The target is the flagellar protein FliT from Clostridium, or possibly one domain of it.

Target sequence: MKLDLERDMENLRDVTCELIDKLQKNDYDALENLMDERQKLLDNLEKLHCTKERYRDAIDQFQVITFQQKLSKIMAEKKHKLREKIDDISRRKSLTKGYNKHIGASIFSKKI

The binder is a 124-residue nanobody, numbered sequentially along its chain.

Starting sequence: QVQLVESGGGLVQAGGSLRLSCAASERIIRFLYVGWFRQAPGKEREFVAAIDVFEETTDYADSVKGRFTISRDNNKNTISLQMNSLKPEDTAVYYCAATAADTDVRLPEDYDHWGQGTQVTVSS

The two are predicted to dock like this:
């Protein structure tokens, strides 16, 4: 019988690395499909009944923790950049409102 | 089994350029490191260059640093070596290699997959 644990861990590593590579290149076209595939692999691994030692050995063999940490880091970075863009737009709207308030009394702070 | 096939070798005059390519039969995203080695007649196979899966770290032999550039295209499953300012001492058979292991990228014994090689000849 094929070793389901090691096969699924190898596939998990490969999908995780694919996600990291796509995110680094700002290529989002396949992200939903890759995330779904990754979740299926995690669900399958959770159902396996293996010894703690065998499970740890497979995690080490395929560097699962290392790649998971790298994926989490790059995902957080991408969300942060989107959040910064949203916040900058909101800040510009506040400055415009404040300016219009002074100017309205002012049109003019318009410098005026 | 993963098959690696090199191309782009040939005869070139000193000071010239060549670009080697290596095509893989499987997705190269599975290889933590890919690299190039070379072997001149009567010599042992020597390290030329390596690059990690995320293109963040490169390593070059001192003899080629600044003249050669390794790259990988994980979408096209190709590994490339741009060779500029070629010298007669660069004459060798060049081999593409790959490993999924986190290991010393300079040691040929640490690579699990090898191409058949492509001849590069640099004339004076």
């Amino acid at each position: 019988m094929k070793l389901d644990l090691e096969r699924d861990m190898e596939n998990l590593r490969d999908v995780t690395c694919e996600l990291i590579d796509k995110l680094q290149k700002n290529d989002y076209d396949a992200l939903e499909n890759l995330m779904d595939e990754r979740q299926k692999l995690l669900d399958n691994l959770e159902k396996l009944h293996c010894t703690k030692e065998r499970y740890r050995d497979a995690i080490d063999q395929f560097q699962v923790i290392t790649f998971q940490q790298k994926l989490s880091k790059i995902m957080a970075e991408k969300k942060h950049k989107l959040r910064e863009k949203i916040d900058d737009i909101s800040r510009r709207k506040s400055l415009t409102k404040g300016y219009n308030k002074h100017i309205g009394a002012s049109i003019f702070s318009k410098k005026i | 089994q993963v098959q690696l096939v090199e191309s782009g070798g040939g005869l070139v005059q000193a000071g010239g350029s060549l670009r080697l390519s290596c095509a893989a039969s499987e997705r190269i995203i599975r290889f933590l490191y890919v690299g190039w080695f070379r072997q001149a007649p009567g010599k042992e196979r020597e390290f030329v260059a390596a690059i990690d899966v995320f293109e963040e770290t490169t390593d070059y032999a001192d003899s080629v640093k600044g003249r050669f550039t390794i790259s990988r295209d994980n979408n096209k499953n190709t590994i490339s070596l741009q060779m500029n300012s070629l010298k007669p001492e660069d004459t060798a058979v060049y081999y593409c290699a790959a490993t999924a292991a986190d290991t010393d990228v300079r040691l040929p014994e640490d690579y699990d997959h090898w191409g058949q090689g492509t001849q590069v000849t640099v004339s004076s």

The target's site is mostly helical. It combines nonpolar Cys17, Ile20 and Phe67 with acidic Asp14, Glu18 and Asp21, basic Arg13, Lys25 and Lys70, and polar Gln24, Thr66 and, in a loop, Gln63.

None of these binders has been made or assayed; all structures and binding effects are predictions. Each variant edits the working design, the best binder so far, and is compared with it.

Problem: Does R30D improve predicted affinity?

Solution: No, it drops sharply. In the binder's CDR1, Arg30 forms a salt bridge with target Glu10, whereas the variant has no reliable pose. Aspartate probably replaces that attraction with repulsion.

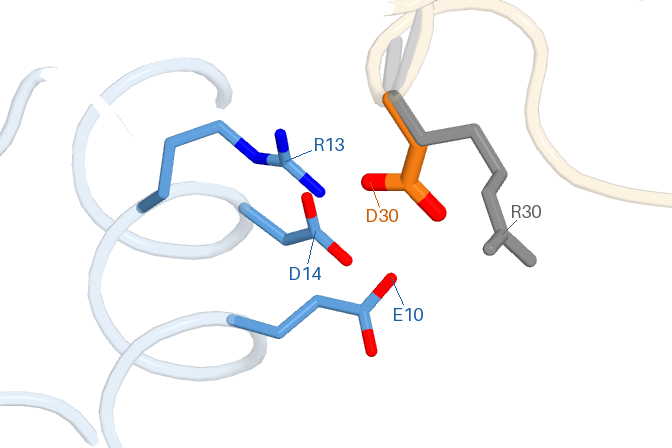
R30D on the earlier pose near target Glu10, Arg13 and Asp14, with the old side chain gray, the new one orange and target residues blue. Only one of the repeated predictions is pictured each time, with dashes for its possible hydrogen bonds; a bond that most other predictions lack is treated as absent in the text.

Problem: Do R27K, I29E and L32N improve modelled binding, or are they a liability?

Solution: They are a major liability. In CDR1, binder Arg27 pairs with target Glu18, Ile29 rests against target Cys17, Glu18 and Asp21, and Leu32 grazes target Gln63 and Phe67. The variant cannot be placed with confidence. Putting glutamate among acids is a plausible cause, though no edit is isolated.

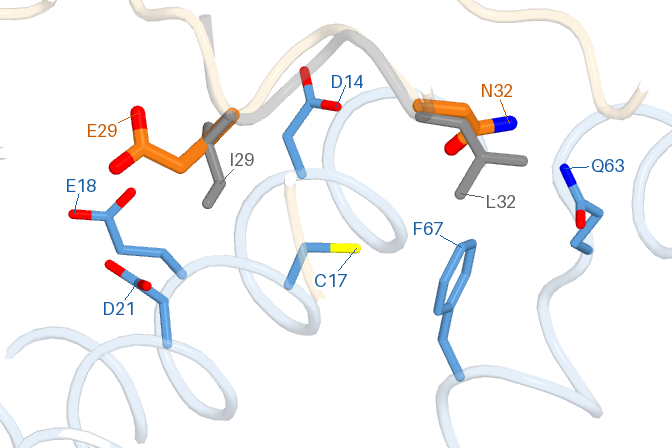
I29E and L32N on the earlier pose, near target Cys17, Glu18, Asp21 and Phe67.

Problem: Is the target predicted to be bound less tightly after R27K, R30H and E55D?

Solution: No, more tightly. Binder Lys27 preserves the bridge to target Glu18. His30 gives up target Glu10 to lie against Arg13 and hydrogen-bond with Asp14. In CDR2, binder Glu55 pairs with target Lys25 but sits near the like-charged Asp21; the shorter Asp55 pairs with target Lys70 instead.

The pose shifts too. Binder Leu32 and Asp52 now engage target Lys70, and binder Phe54 reaches target Asp21. Binder Glu56 loses target Gln24 and Lys70, and framework Asn74 loses its hydrogen bond to target Asp21. Relief of repulsion may help, but the credit cannot be divided. All three edits enter the working design.

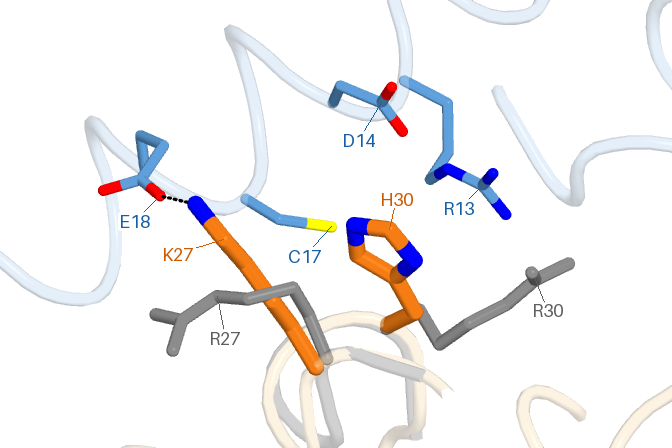
R30H and R27K near target Arg13, Asp14 and Glu18, with the old binder laid onto the new pose.

Problem: Would you expect F31S, D52F and F54G to loosen the binder's hold?

Solution: Yes, the predicted hold is far looser. Binder Phe31 only brushes target Phe67, but Asp52 bridges to target Lys70, and Phe54 nestles among target Cys17, Ile20, Asp21, Phe67 and Lys70. No dependable pose remains, perhaps because a charge pair and a broad nonpolar contact disappear together.

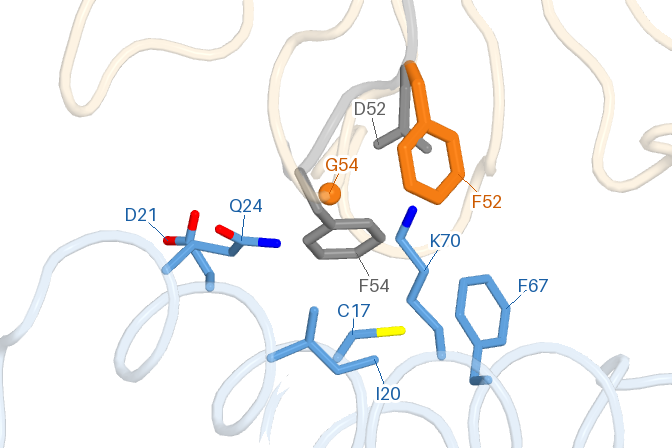
F54G and D52F on the earlier pose, near target Ile20, Phe67 and Lys70.

Problem: True or false: H30Y and F54V would cost some predicted binding.

Solution: True, much of it is lost, with no credible pose. Tyrosine may be too long to reproduce binder His30's hydrogen bond to target Asp14, and valine too small to fill Phe54's place between target Ile20 and Phe67. Either could be responsible.

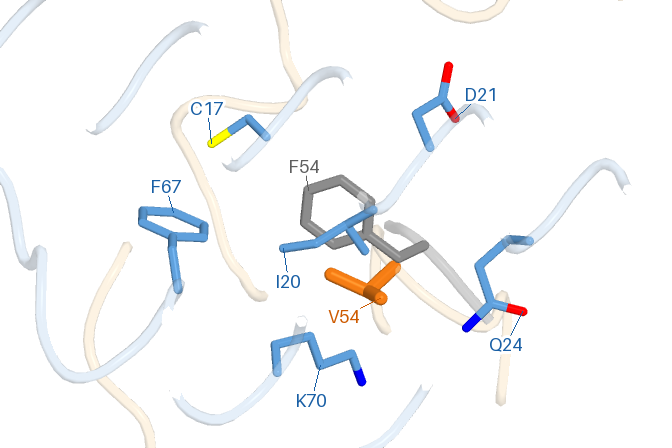
F54V on the earlier pose, near target Cys17, Ile20 and Phe67.

Problem: Can you tell whether D52E improves computed affinity?

Solution: Yes, affinity improves. Both acids at this CDR2 position form a salt bridge with target Lys70, so the contacts alone do not explain the gain. Glutamate's extra methylene may allow a more comfortable geometry. The working design takes Glu52.

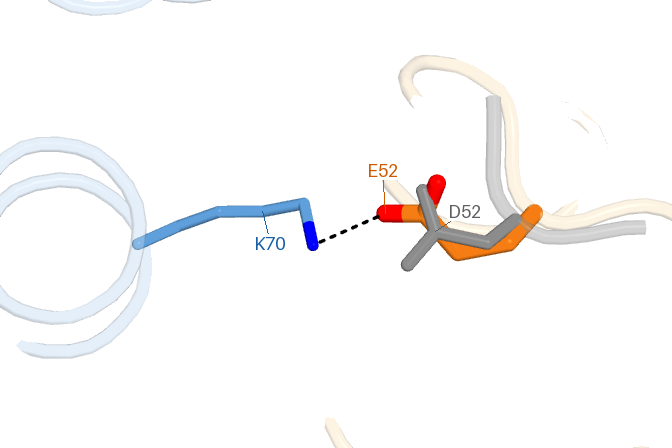
D52E beside target Lys70.

Problem: Are I29S, F54Y and A101E a predicted improvement or a liability?

Solution: A severe liability, leaving the pose uncertain. Serine removes most of binder Ile29's nonpolar surface, tyrosine brings a hydroxyl toward target Ile20 and Phe67, and glutamate adds charge where CDR3's Ala101 skims target Gln63. Their effects cannot be separated.

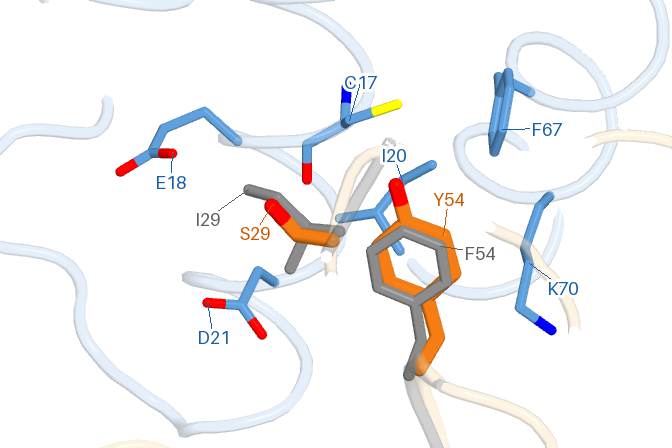
F54Y and I29S on the earlier pose, near target Cys17, Glu18, Ile20 and Phe67.

Problem: Will the modelled target be bound less tightly after I29R?

Solution: Yes, far less tightly. Binder Arg29 keeps isoleucine's contacts with target Cys17, Glu18 and Asp21 and adds salt bridges to the acids, but binder Lys27 loses its bridge to Glu18. Arginine may compete with that lysine and pay for shedding water in a spot suited to a compact nonpolar group. Added salt bridges need not mean a better design.

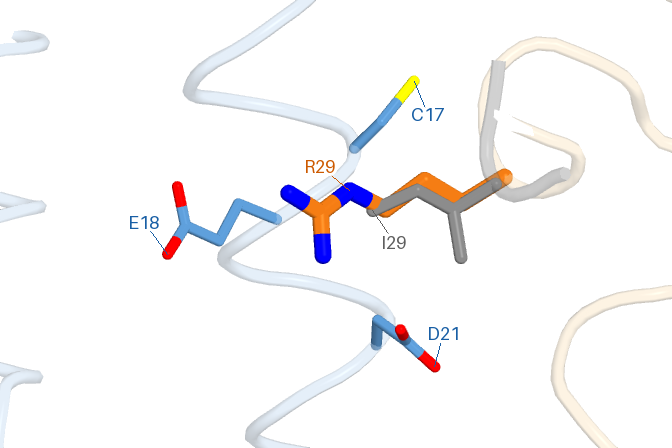
I29R beside target Cys17, Glu18 and Asp21.

Problem: Would you expect E26N, I29F and F54I to weaken the grip on the target?

Solution: Yes, greatly, and the prediction settles on no clear pose. Binder Glu26 has only a glancing contact with target Arg13. The other edits keep positions 29 and 54 nonpolar but exchange branched and aromatic shapes, which suggests, without proving, that shape matters there.

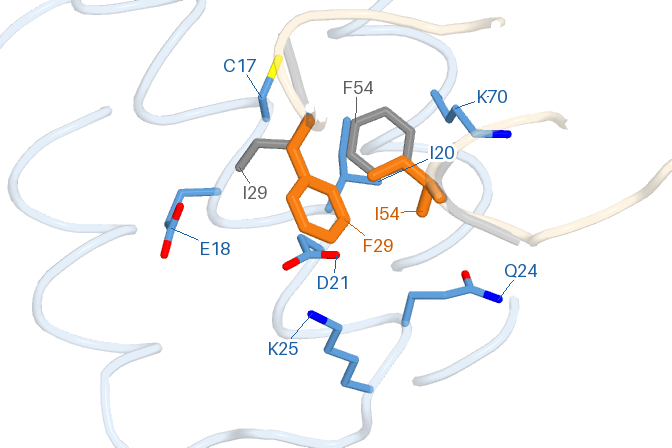
F54I and I29F on the earlier pose, near target Cys17, Ile20 and Asp21.

Problem: True or false: T99V and D102E would reduce predicted binding.

Solution: False; the binder gains. Both lie in CDR3. Position 99 has no lasting target contact before or after, and Glu102 loses Asp102's faint touch on target Thr66. However, the backbone of binder Ala100 gains a hydrogen bond to Thr66, so the pair may act by adjusting the loop. Both edits are carried forward.

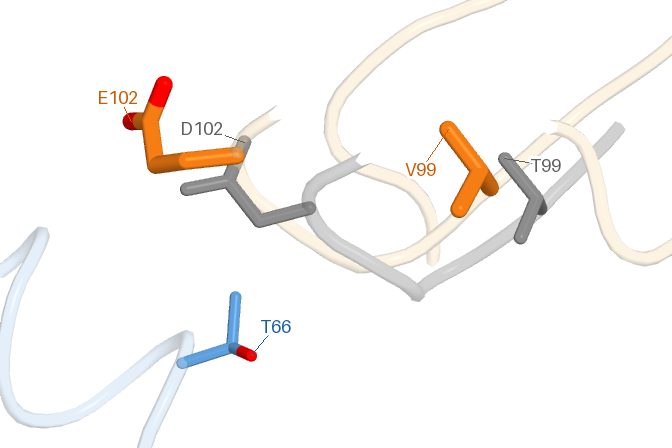
D102E and T99V with target Thr66.

Problem: Do I29A and A100Y improve predicted affinity?

Solution: No, it falls steeply, and no trustworthy pose emerges. Alanine shrinks binder Ile29's contact surface over target Cys17, while tyrosine may crowd the place where binder Ala100 fits against target Gln63 and Phe67. The blame could lie with either.

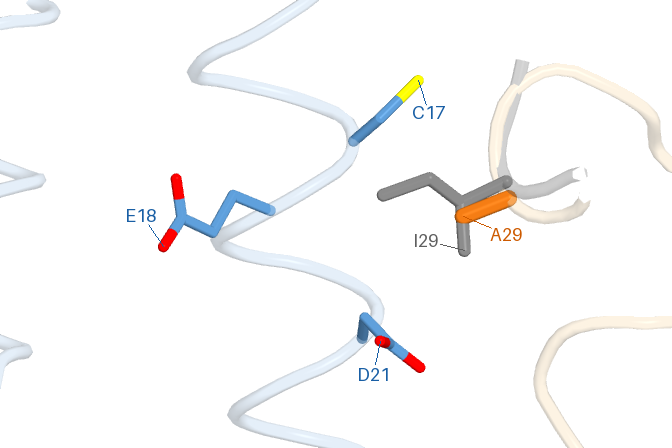
I29A beside target Cys17, Glu18 and Asp21.

Problem: Does D55R help modelled binding, or is it a liability?

Solution: It is a serious liability. In the current working design, binder Asp55 leans on target Gln24; with arginine there is no reliable pose. A long, positive side chain may be unwelcome so near target Lys70.

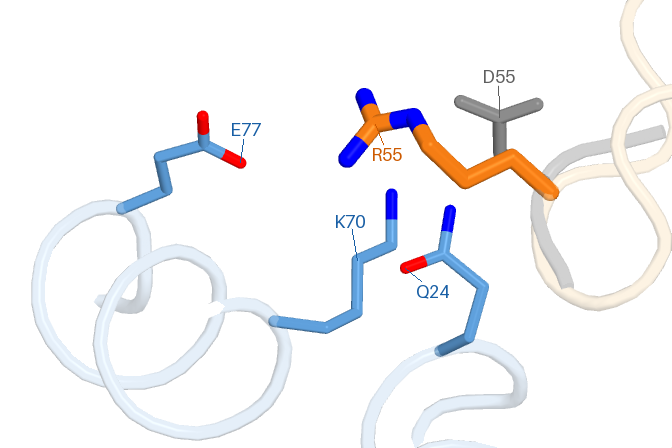
D55R on the earlier pose, near target Gln24, Lys70 and Glu77.

Problem: Is binding predicted to be less tight after F31M and L32F?

Solution: Yes, much less, and the placement becomes doubtful. Binder Phe31 scarcely meets target Phe67, while Leu32 lies against target Lys70. A ring at 32 could crowd that lysine, or losing the ring at 31 could unsettle CDR1.

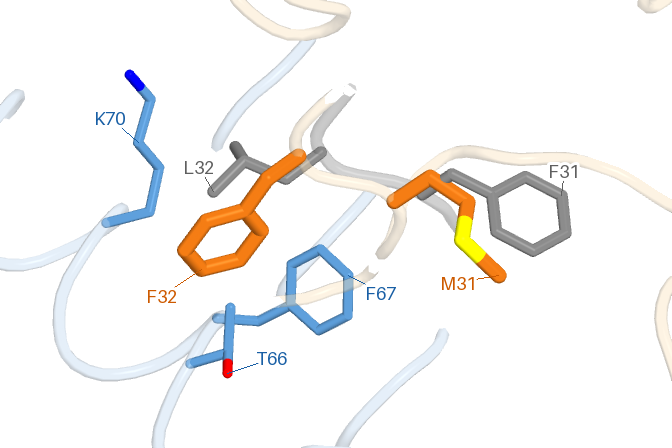
F31M and L32F on the earlier pose, near target Thr66, Phe67 and Lys70.

Problem: Would you expect E52D to loosen the hold?

Solution: Yes, the computed hold loosens. The salt bridge to target Lys70 survives, but the result agrees with the earlier edit in the opposite direction: the longer acid seems to fit better. Binder Glu52 stays.

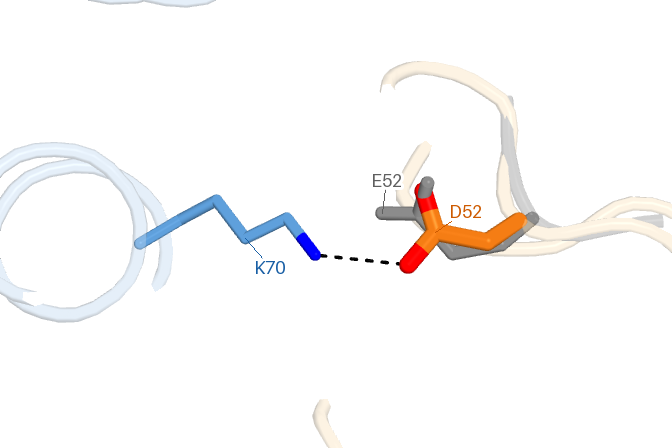
E52D beside target Lys70.

Problem: True or false: F31D would cost the binder some predicted binding.

Solution: True, a great deal, and no convincing pose is found. Binder Phe31's marginal contact with target Phe67 hardly explains this. The ring may support CDR1's shape, or a charge may be poorly tolerated in its nonpolar surroundings.

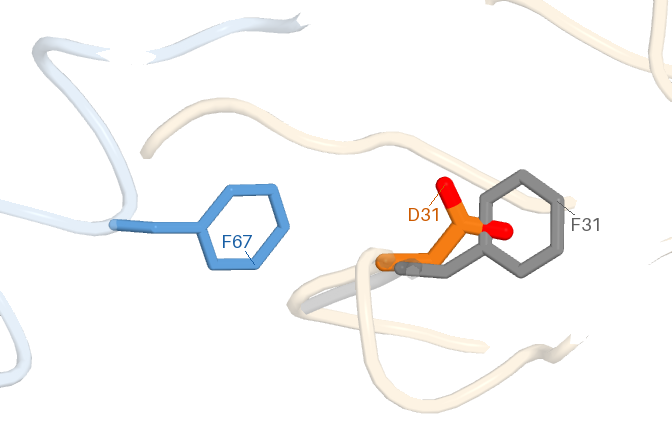
F31D on the earlier pose, near target Phe67.

Problem: Can you tell whether L32V raises modelled affinity?

Solution: No, affinity is about steady. Valine keeps leucine's contact with target Lys70 and adds target Phe67. Binder Glu102 gains a salt bridge to Lys70, while binder Ala100 loses its backbone hydrogen bond to target Thr66. These changes may offset each other, and the working design retains Leu32.

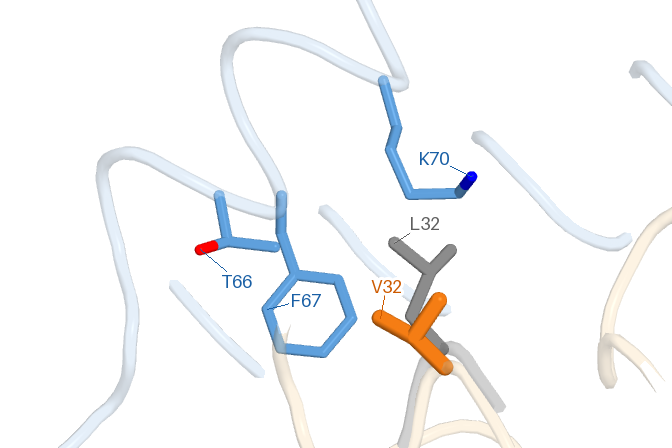
L32V beside target Thr66, Phe67 and Lys70.

Problem: Do D55E and A100Y improve predicted binding, or are they a liability?

Solution: They are a large liability. Binder Glu55 trades contact with target Gln24 for a salt bridge to Lys70. Tyr100 still meets target Gln63 but lacks alanine's contact with Phe67 and backbone hydrogen bond to Thr66. The bulky ring may displace CDR3, although it is never tried alone.

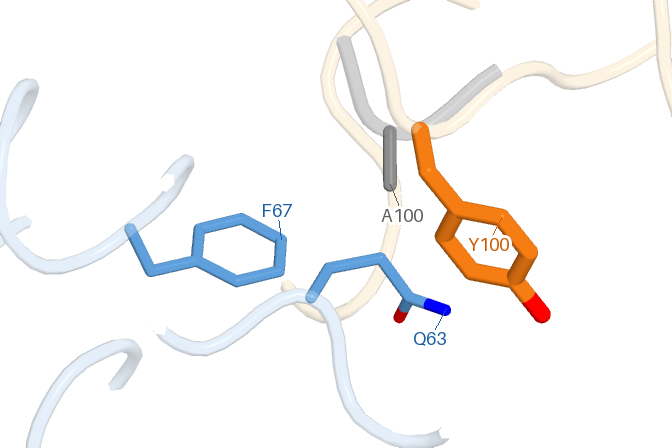
A100Y beside target Gln63 and Phe67.

Problem: Will K27H, I29Y and E52D leave the target less tightly bound in the model?

Solution: Yes, by a wide margin, with no secure pose. E52D is already unfavorable alone. In addition, the mostly neutral histidine is probably a weaker partner than lysine for target Glu18, and tyrosine may be too bulky for binder Ile29's place.

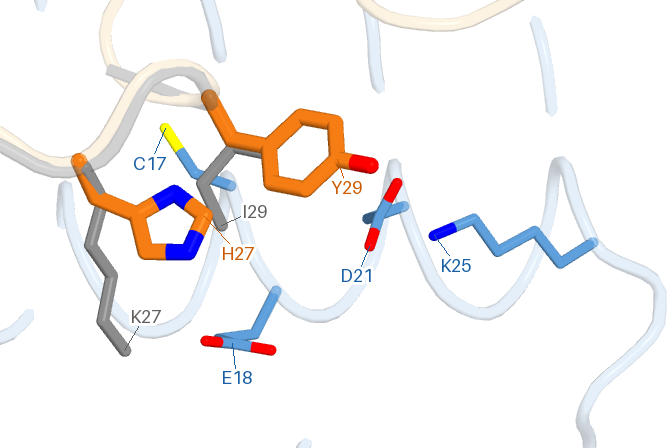
I29Y and K27H on the earlier pose, near target Cys17, Glu18 and Asp21.

Problem: Would you expect F54P to loosen the binder's hold?

Solution: Yes, the predicted hold is much weaker and the pose unresolved. Binder Phe54 now rests among target Ile20, Asp21, Phe67 and Lys70. Proline probably cannot span that surface, and it may also distort the CDR2 backbone.

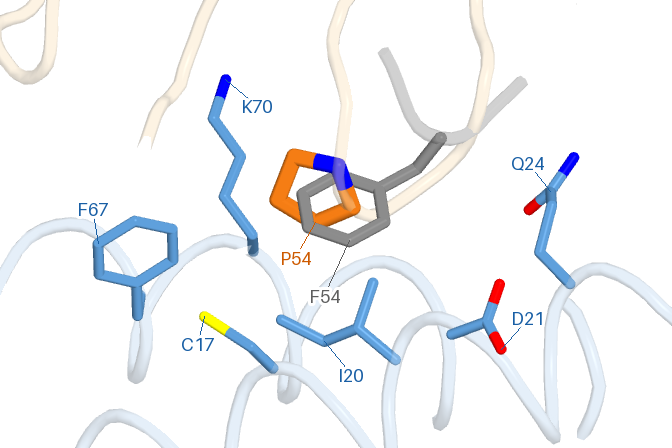
F54P beside target Ile20, Asp21, Phe67 and Lys70.

The best design overall carries R27K, R30H, D52E, E55D, T99V and D102E. It is predicted to bind far better than the starting nanobody, with a confidently modelled interface.

Final sequence: QVQLVESGGGLVQAGGSLRLSCAASEKIIHFLYVGWFRQAPGKEREFVAAIEVFDETTDYADSVKGRFTISRDNNKNTISLQMNSLKPEDTAVYYCAAVAAETDVRLPEDYDHWGQGTQVTVSS

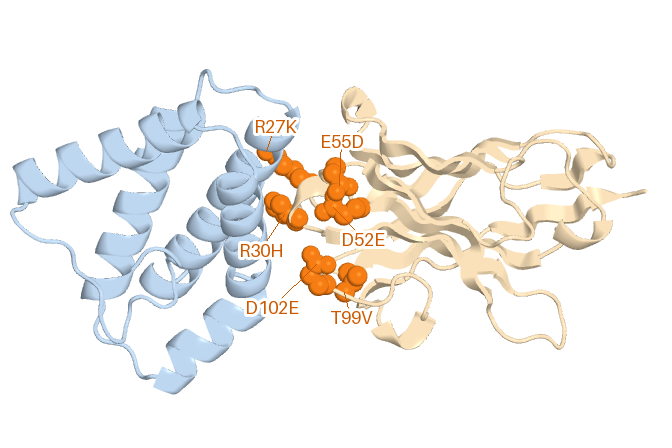
The whole final complex, with the target pale blue, the binder pale orange and side chains that differ from the start as orange spheres.

For this target, the predictions favor well-fitted nonpolar side chains surrounded by polar partners. Binder Ile29 covers target Cys17, Glu18 and Asp21, and binder Phe54 lies against target Ile20 and Phe67. Every variant altering either fares far worse, though most contain other edits. A small residue at binder position 100 appears to suit target Gln63 and Phe67, leaving its backbone within reach of Thr66. Phe31 is worth keeping, and position 32 accepts leucine or valine.

Around these, the favored binder offers Lys27 to target Glu18, His30 to target Arg13 and Asp14, Asp55 to target Gln24, and framework Arg72 to target Asp21. At position 52, glutamate serves target Lys70 better than aspartate. The predictions argue against aspartate at 30 or 31, arginine at 29 or 55, proline at 54 and, less certainly, a bulky ring at 100.